Design review: a 69-residue minibinder against the UTRA domain protein of Cupriavidus pauculus

The target is the UbiC transcription regulator-associated (UTRA) domain-containing protein from Cupriavidus pauculus, possibly one domain of a longer chain. Such domains typically sense small molecules for bacterial transcription regulators. Every structure and outcome below is computed; nothing here has been measured.

Target sequence: MIEQTVGVTVGDIKQTIGATTIRGDMARRLLVEPGVAGLKINRTYLDDAKKPLLITANTYPADKVRFTFWMHRAPKSG
Starting binder sequence: MRRVLREVVDVLLAPDLPFLTVDAFGVPVVVPLRRDGPRVRPVEPRPGVRVRLERRPDGYFAEVEVREA

Folding the sequences together gives this model.
């Protein structure tokens, strides 16, 4: 999807998902009351040489988003 | 009516300014970034996705609003 959209080759993506409390300027930007729960997702996008292409931190109000994924038994790759 | 989702993307490192990813009600959406002279602008990928980049001393904030289709 990324490669097809922007023509950049992406290797691995490291993602960390955490809870946060939205306060101050972030609350103003998100149009939420200070103190509400948020979801913060940190992503590091690496190229094929494992060099960082993009590092972001995405913040969402927790009551407005669901992060859903399916987990399967890992393939036996060796 | 239709839902609106807001998110803020703190761009911590983007040496070639390739793209952002944003959430659209459980669907990841890629937002291309384009260099326009000394400025960087997002390419809004579909109707209902609006992105505003705000420059800061050490990077960018992207304020994103997604309207449910």
């Amino acid at each position: 999807m990324i490669e097809q959209t922007v023509g950049v080759t992406v290797g691995d993506i490291k993602q960390t998902i955490g809870a946060t409390t939205i306060r101050g300027d972030m609350a103003r930007r998100l149009l939420v009351e200070p103190g509400v729960a948020g979801l913060k997702i940190n992503r590091t996008y690496l190229d094929d040489a494992k060099k960082p292409l993009l590092i972001t931190a995405n913040t969402y109000p927790a009551d407005k988003v669901r992060f859903t994924f399916w987990m399967h038994r890992a393939p036996k790759s060796g | 009516m239709r839902r609106v989702l807001r998110e803020v993307v703190d761009v911590l490192l983007a040496p070639d300014l390739p793209f952002l990813t944003v959430d659209a009600f459980g669907v990841p959406v890629v937002v291309p970034l384009r260099r326009d002279g000394p400025r960087v602008r997002p390419v809004e990928p579909r109707p209902g996705v609006r992105v505003r980049l705000e420059r800061r001393p050490d990077g960018y904030f992207a304020e994103v609003e997604v309207r449910e289709a």

The site centers on an exposed target strand, Leu53 to Pro61. Beside it lie a greasy patch (Ile2, Thr5, Val6, Tyr45, Leu54), a helix carrying Met26, Arg29 and Leu30, and an edge formed by Lys64, Val65 and Phe67. The binder's first strand pairs with the target strand through backbone hydrogen bonds, its second strand places Phe19 on the greasy patch, and Glu54 and Glu63 form salt bridges with target Arg29.

Trial 1 is V11E. Val11, on the binder's first strand, only grazes target Leu54, Ile55 and Thr56. The mutation is a large predicted loss, and the start remains the running best. Glu11 has no reliable modelled placement. A charged side chain probably suits this mostly greasy neighborhood poorly.

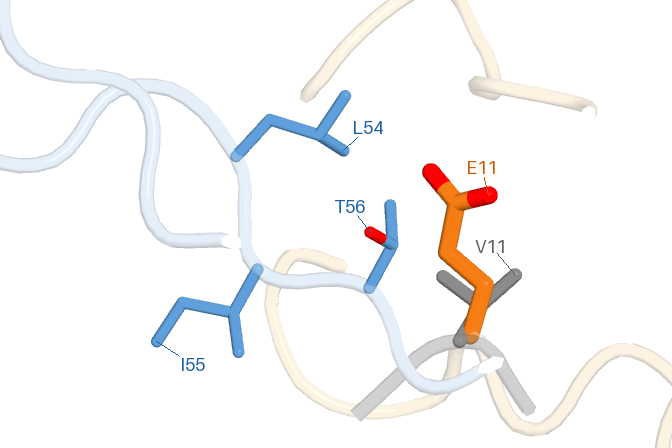
Close-up of V11E near target Leu54, Ile55 and Thr56, with the old side chain gray, the new one orange and target residues blue. Throughout, dashed lines are the polar contacts of just the one model drawn; the text follows the consensus of the predictions, so the two can differ.

Trial 2 is L20N, on the second strand, where Leu20 makes slight contact with target Leu54 and Thr56. The variant scores far below the running best, which stands. Asn20 makes only slight contacts, now with Ile2, Arg43, Tyr45 and Asn58. Nearby, Phe19 loses Ile2 and Tyr45, and Leu13 loses its backbone bond to Ile55. Swapping a greasy side chain for a polar one seems to disturb its neighbors more than its own few contacts.

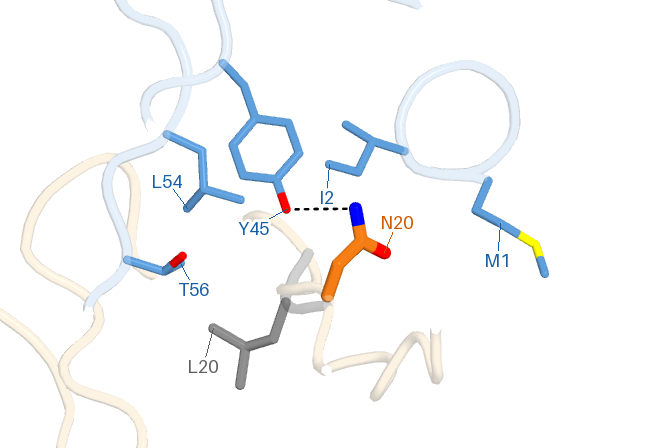
Close-up of L20N with target Met1, Ile2, Tyr45, Leu54 and Thr56.

Trial 3 is L12A/F61L/E63D. Leu12 pairs with target Ile55 through its backbone and also touches it; Phe61 lies against Arg29, and Glu63 forms a salt bridge with that same arginine. The trio is predicted to bind better and becomes the running best. All three new residues keep the listed contacts of the old ones, so the contacts don't explain the gain, and the mutations can't be ranked against each other.

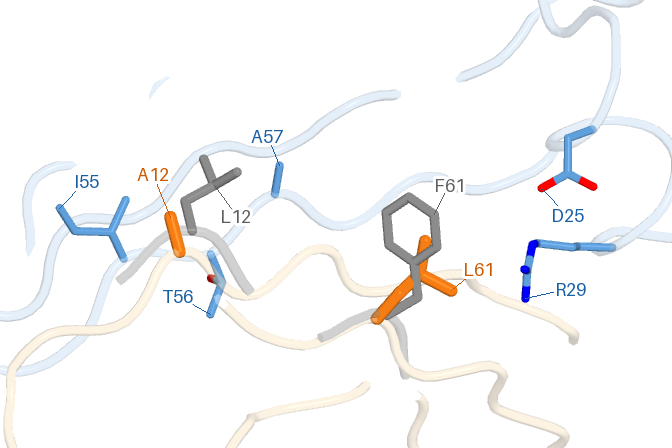
Close-up of L12A and F61L with target Asp25, Arg29, Ile55, Thr56 and Ala57.

Trial 4 is R6Y. In the running best, the Arg6 side chain hydrogen-bonds to the backbone of target Arg29 and lies along Leu30 and Leu31. The mutation is predicted to bind far worse and is not kept. Tyr6 has no dependable position in the model. Tyrosine lacks arginine's charge and flexible length, which may be why it fits badly.

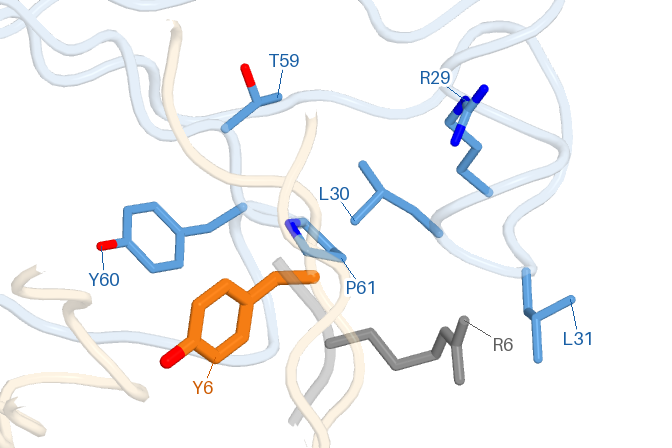
Close-up of R6Y, laid onto the earlier design's pose, with target Arg29, Leu30, Leu31, Thr59, Tyr60 and Pro61.

Trial 5 is R6E/A12I/V30F. Arg6 has the contacts just described, Ala12 pairs with and touches Ile55, and Val30, on the third strand, touches Ile2 and Thr5. The result is a large predicted loss, so the running best holds. None of the three new side chains is placed with confidence. Glu6 reverses a charge, a plausible contributor, but the trial can't separate it from the two bulkier residues.

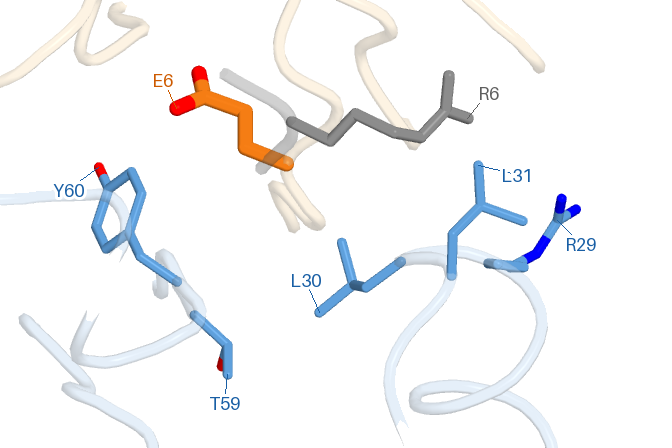
Close-up of R6E with target Arg29, Leu30, Leu31, Thr59 and Tyr60.

Trial 6 is L5N/R6M/D16N. Leu5 covers target Lys64 and Val65, Arg6 is as before, and Asp16, in a loop, has no steady contact. Together they score far below the running best, which is retained. Asn5 keeps only a light touch on Lys64, and Met6 stays on Leu30 and Leu31 without the hydrogen bond to Arg29. Asn16 brushes target Val8, while Ala12 no longer rests on Ile55. Lost greasy cover at position 5 and the lost hydrogen bond at position 6 may both contribute.

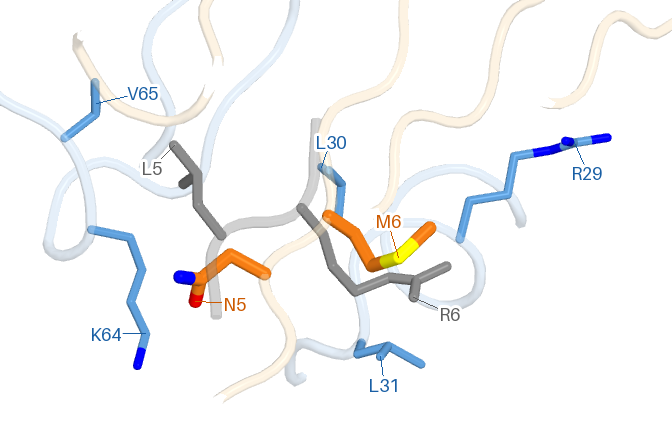
Close-up of R6M and L5N with target Arg29, Leu30, Leu31, Lys64 and Val65.

Trial 7 is E7A. Glu7, on the first strand, hydrogen-bonds to target Asn58 and Tyr60 and lies against Tyr60. This single mutation is a predicted gain and is carried forward as the running best. Ala7 still touches Tyr60. Elsewhere, Thr21 gains a hydrogen bond to Arg43, and Asp23 gains a salt bridge with Arg43 and a backbone hydrogen bond to Tyr60, though Ala12, Asp23 and Val30 each lose a packing contact. Perhaps a small, uncharged residue lets the neighboring strand settle better.

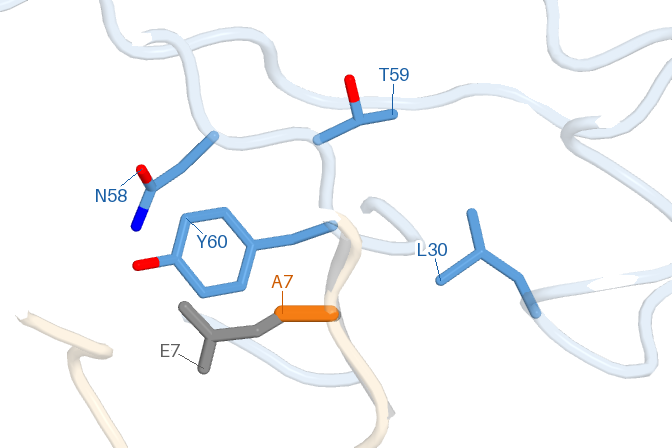
Close-up of E7A with target Leu30, Asn58, Thr59 and Tyr60.

Trial 8 is F19Q/L61V/D63P. Phe19 fills the patch of Ile2, Val6, Tyr45 and Leu54; Leu61 touches Arg29, and Asp63 holds it in a salt bridge. The combination is predicted to bind far worse and is dropped. No new side chain has a trustworthy placement. Polar Gln19 suits a greasy patch poorly, and proline can't replace the acid's charge, but their shares of the loss are unknown.

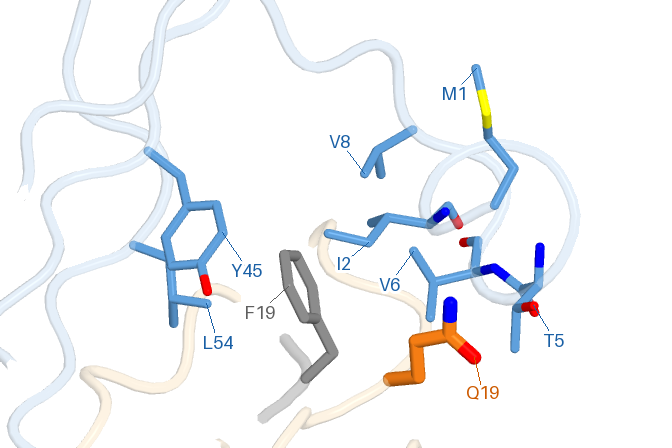
Close-up of F19Q, laid onto the earlier design's pose, with target Met1, Ile2, Thr5, Val6, Val8, Tyr45 and Leu54.

Trial 9 is D23I. Asp23, on the second strand, forms a salt bridge with Arg43, hydrogen-bonds to Tyr60 through both backbone and side chain, and touches Phe67. The variant scores level with the running best, so Asp23 stays. Ile23 keeps the backbone bond to Tyr60 and contacts Val65 and Phe67. New greasy contact may roughly repay the lost salt bridge.

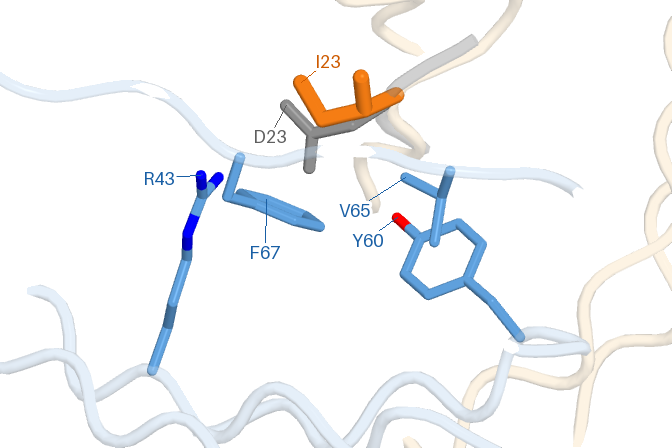
Close-up of D23I with target Arg43, Tyr60, Val65 and Phe67.

Trial 10 is R6Y/F19L/T21V. Arg6 now lies on Leu30 and Leu31, Phe19 fills its patch, and Thr21 hydrogen-bonds to Arg43 and Tyr45 through its side chain and to Asn58 through its backbone. A large predicted loss follows, and the running best is unchanged. None of the replacements is confidently placed. Valine can't make the side-chain hydrogen bonds of threonine, but three simultaneous changes leave the cause open.

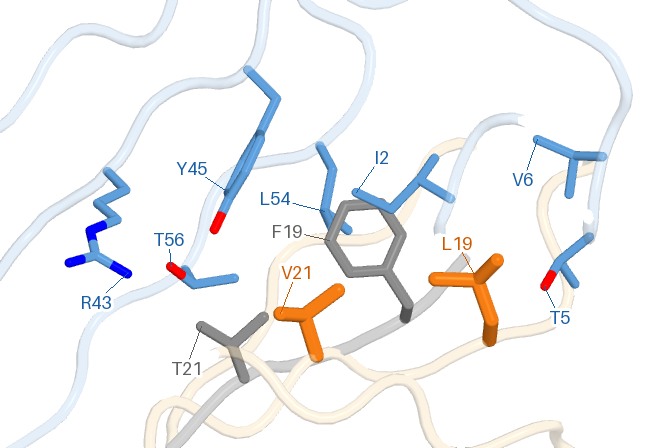
Close-up of T21V and F19L with target Ile2, Thr5, Val6, Arg43, Tyr45, Leu54 and Thr56.

Trial 11 is A7S/A14F/E54V. Ala7 touches Tyr60, Ala14 grazes Leu53 and Leu54 from a loop, and Glu54, on the fifth strand, forms a salt bridge with Arg29. The set is predicted to bind far worse and is set aside. Ser7 keeps Tyr60 and Phe14 gains firmer contact with Leu54, but Val54 has no steady contact and Asp63 no longer lies against Arg29. Losing the negative charge opposite Arg29 is a likely contributor.

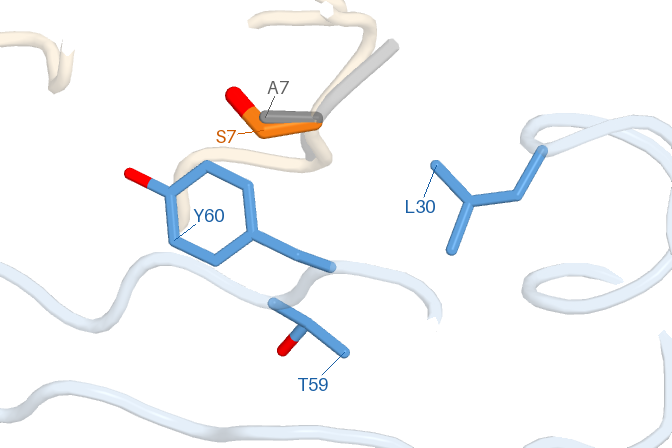
Close-up of A7S with target Leu30, Thr59 and Tyr60.

Trial 12 is T21H, tested alone where Thr21 bonds to Arg43, Tyr45 and Asn58. It scores far below the running best, which stays. His21 has no dependable modelled position. Histidine is considerably larger than threonine, and the space here may not admit it.

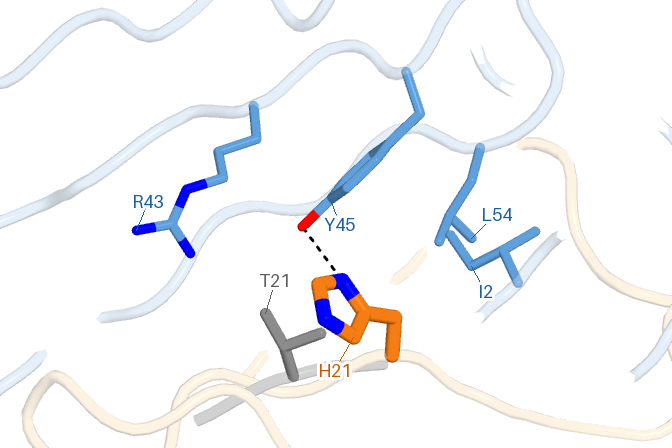
Close-up of T21H with target Ile2, Arg43, Tyr45 and Leu54.

Trial 13 is A12K/P32V/R34V. Ala12 pairs with Ile55 through its backbone, Pro32 touches Thr5 and Val6, and Arg34 grazes Thr5. The outcome is a large predicted loss, with no change to the running best. Lys12 keeps the backbone bond, Val32 keeps only Thr5, and Val34 has no steady contact. Leu13 slips off Pro52 and Ile55, and Phe19 off Tyr45, while Ala14 and Leu17 gain Leu53. The greasy contacts are rearranged, but no one mutation can be blamed.

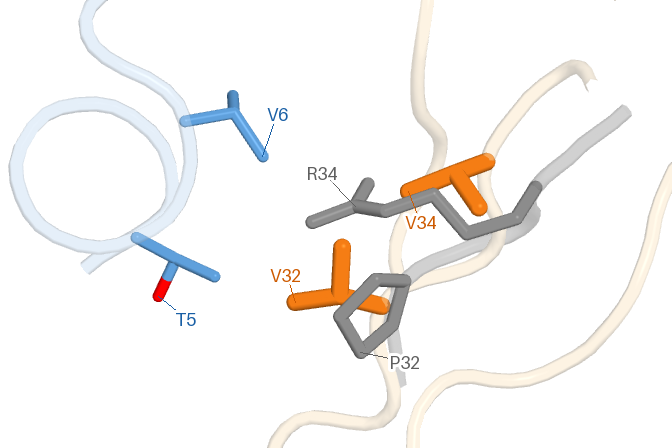
Close-up of P32V and R34V with target Thr5 and Val6.

Trial 14 is L5V/R6K/V9F, all on the first strand. Leu5 covers Tyr60 and Lys64, Arg6 lies on Leu30 and Leu31, and Val9 touches Asn58. The variant is predicted to bind far worse and is rejected. No replacement is confidently placed. Since Lys6 keeps the positive charge, charge alone evidently doesn't rescue this combination.

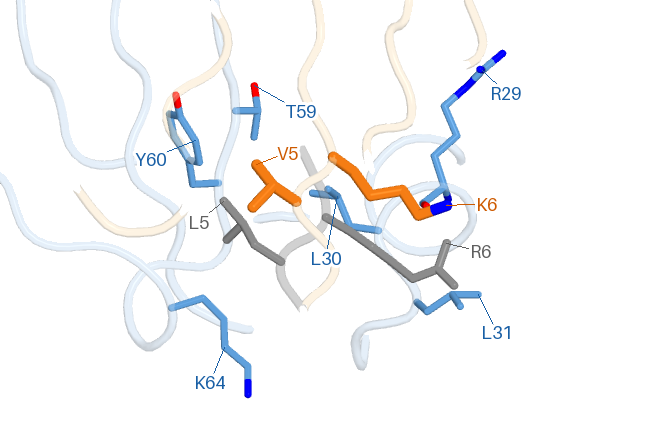
Close-up of R6K and L5V, laid onto the earlier design's pose, with target Arg29, Leu30, Leu31, Thr59, Tyr60 and Lys64.

Trial 15 is V8L/L13V/F19V. Val8 touches Met26, Arg29 and Leu30 and pairs with Thr59; Leu13 covers Pro52 and Ile55 and pairs with Leu54; Phe19 fills its patch. This scores far below the running best, which remains. Leu8 keeps every listed contact, but Val13 only skims Leu54 and Val19 retains just Ile2. Leu17 gains Ile2 and Val6, while Thr21 loses Arg43. The smaller side chains at 13 and 19 probably leave greasy surface uncovered.

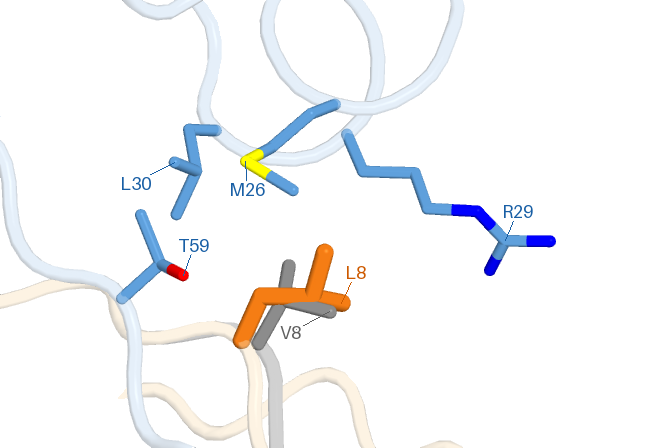
Close-up of V8L with target Met26, Arg29, Leu30 and Thr59.

Trial 16 is R6Y alone, now in the design carrying Ala7, where Arg6 rests on Leu30 and Leu31. Again the prediction is a large loss, and Arg6 stays. Tyr6 makes only faint contact with Leu30, Thr59 and Pro61, although Leu17 gains Leu54. The rigid aromatic ring appears unable to replace arginine's cover of both leucines.

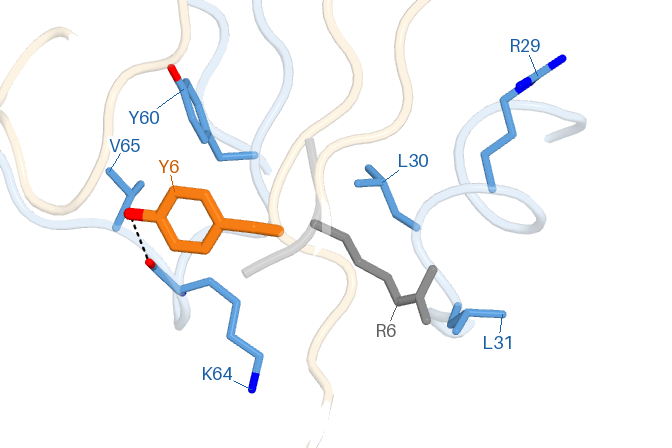
Close-up of R6Y with target Arg29, Leu30, Leu31, Tyr60, Lys64 and Val65.

Trial 17 is L5A/A7S/E54R. Leu5 covers Tyr60 and Lys64, Ala7 touches Tyr60, and Glu54 forms its salt bridge with Arg29. The trio is a plain predicted loss and is not adopted. Ala5 has no steady contact, Ser7 keeps Tyr60, and Arg54 sits near Arg29 with the same charge; Asp23 gains contact with Tyr60. Repulsion at Arg29 and lost cover at position 5 are both plausible causes.

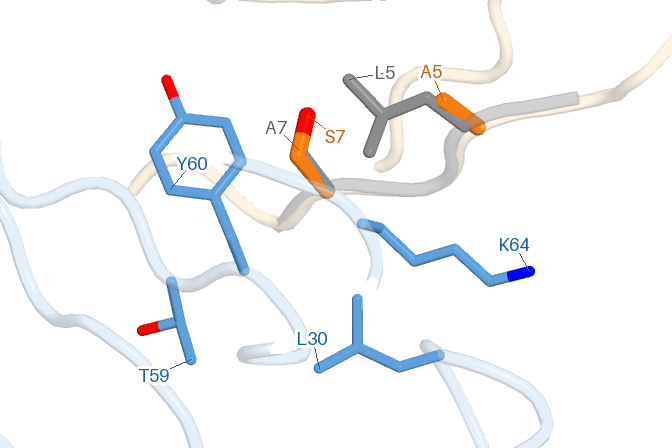
Close-up of A7S and L5A with target Leu30, Thr59, Tyr60 and Lys64.

The best design overall is therefore the one from trial 7, carrying E7A/L12A/F61L/E63D relative to the start. It is predicted to bind far better than the start, with a confidently modelled interface.

Final binder sequence: MRRVLRAVVDVALAPDLPFLTVDAFGVPVVVPLRRDGPRVRPVEPRPGVRVRLERRPDGYLADVEVREA

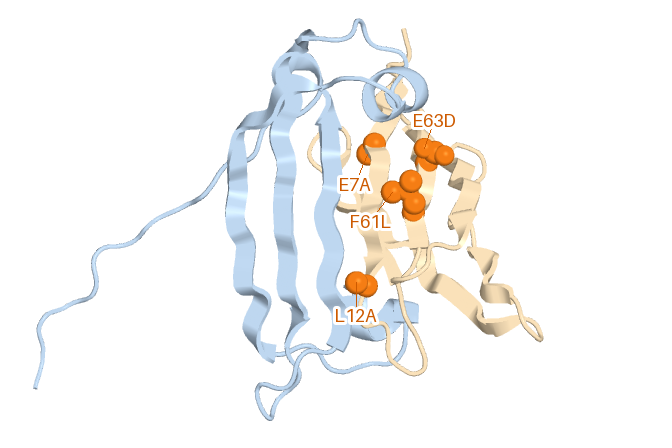
The whole final complex, target pale blue and binder pale orange, with the side chains that differ from the start as orange spheres.

What the predictions favor is a first strand that pairs with target residues Leu54 to Thr59 and carries suitable side chains. Position 6 favors arginine over Leu30 and Leu31: tyrosine alone fails in two backgrounds, while glutamate, methionine and lysine fail only in company. Position 7 favors small, uncharged alanine beside Tyr60; serine keeps that contact, but its own effect is unresolved. Position 5 seems to want leucine's greasy reach toward Tyr60 and Lys64, though its replacements were never tested alone.

On the second strand, Phe19 matches the greasy patch, and smaller or polar substitutes appear only in losing combinations. Thr21 should stay small and able to hydrogen-bond to Arg43 and Tyr45; histidine alone is heavily penalized. Position 23 is tolerant, accepting an acid facing Arg43 or a greasy isoleucine near Val65 and Phe67. Arg29 calls for acids, here Glu54 and Asp63, and the combinations that remove either one score worse.

The clearest things to avoid are a charge at position 11 and a polar residue at position 20, both large predicted losses on their own despite the slight target contacts there. Leu13 also looks worth keeping for its cover of Pro52 and Ile55, with the caution that it was changed only alongside others.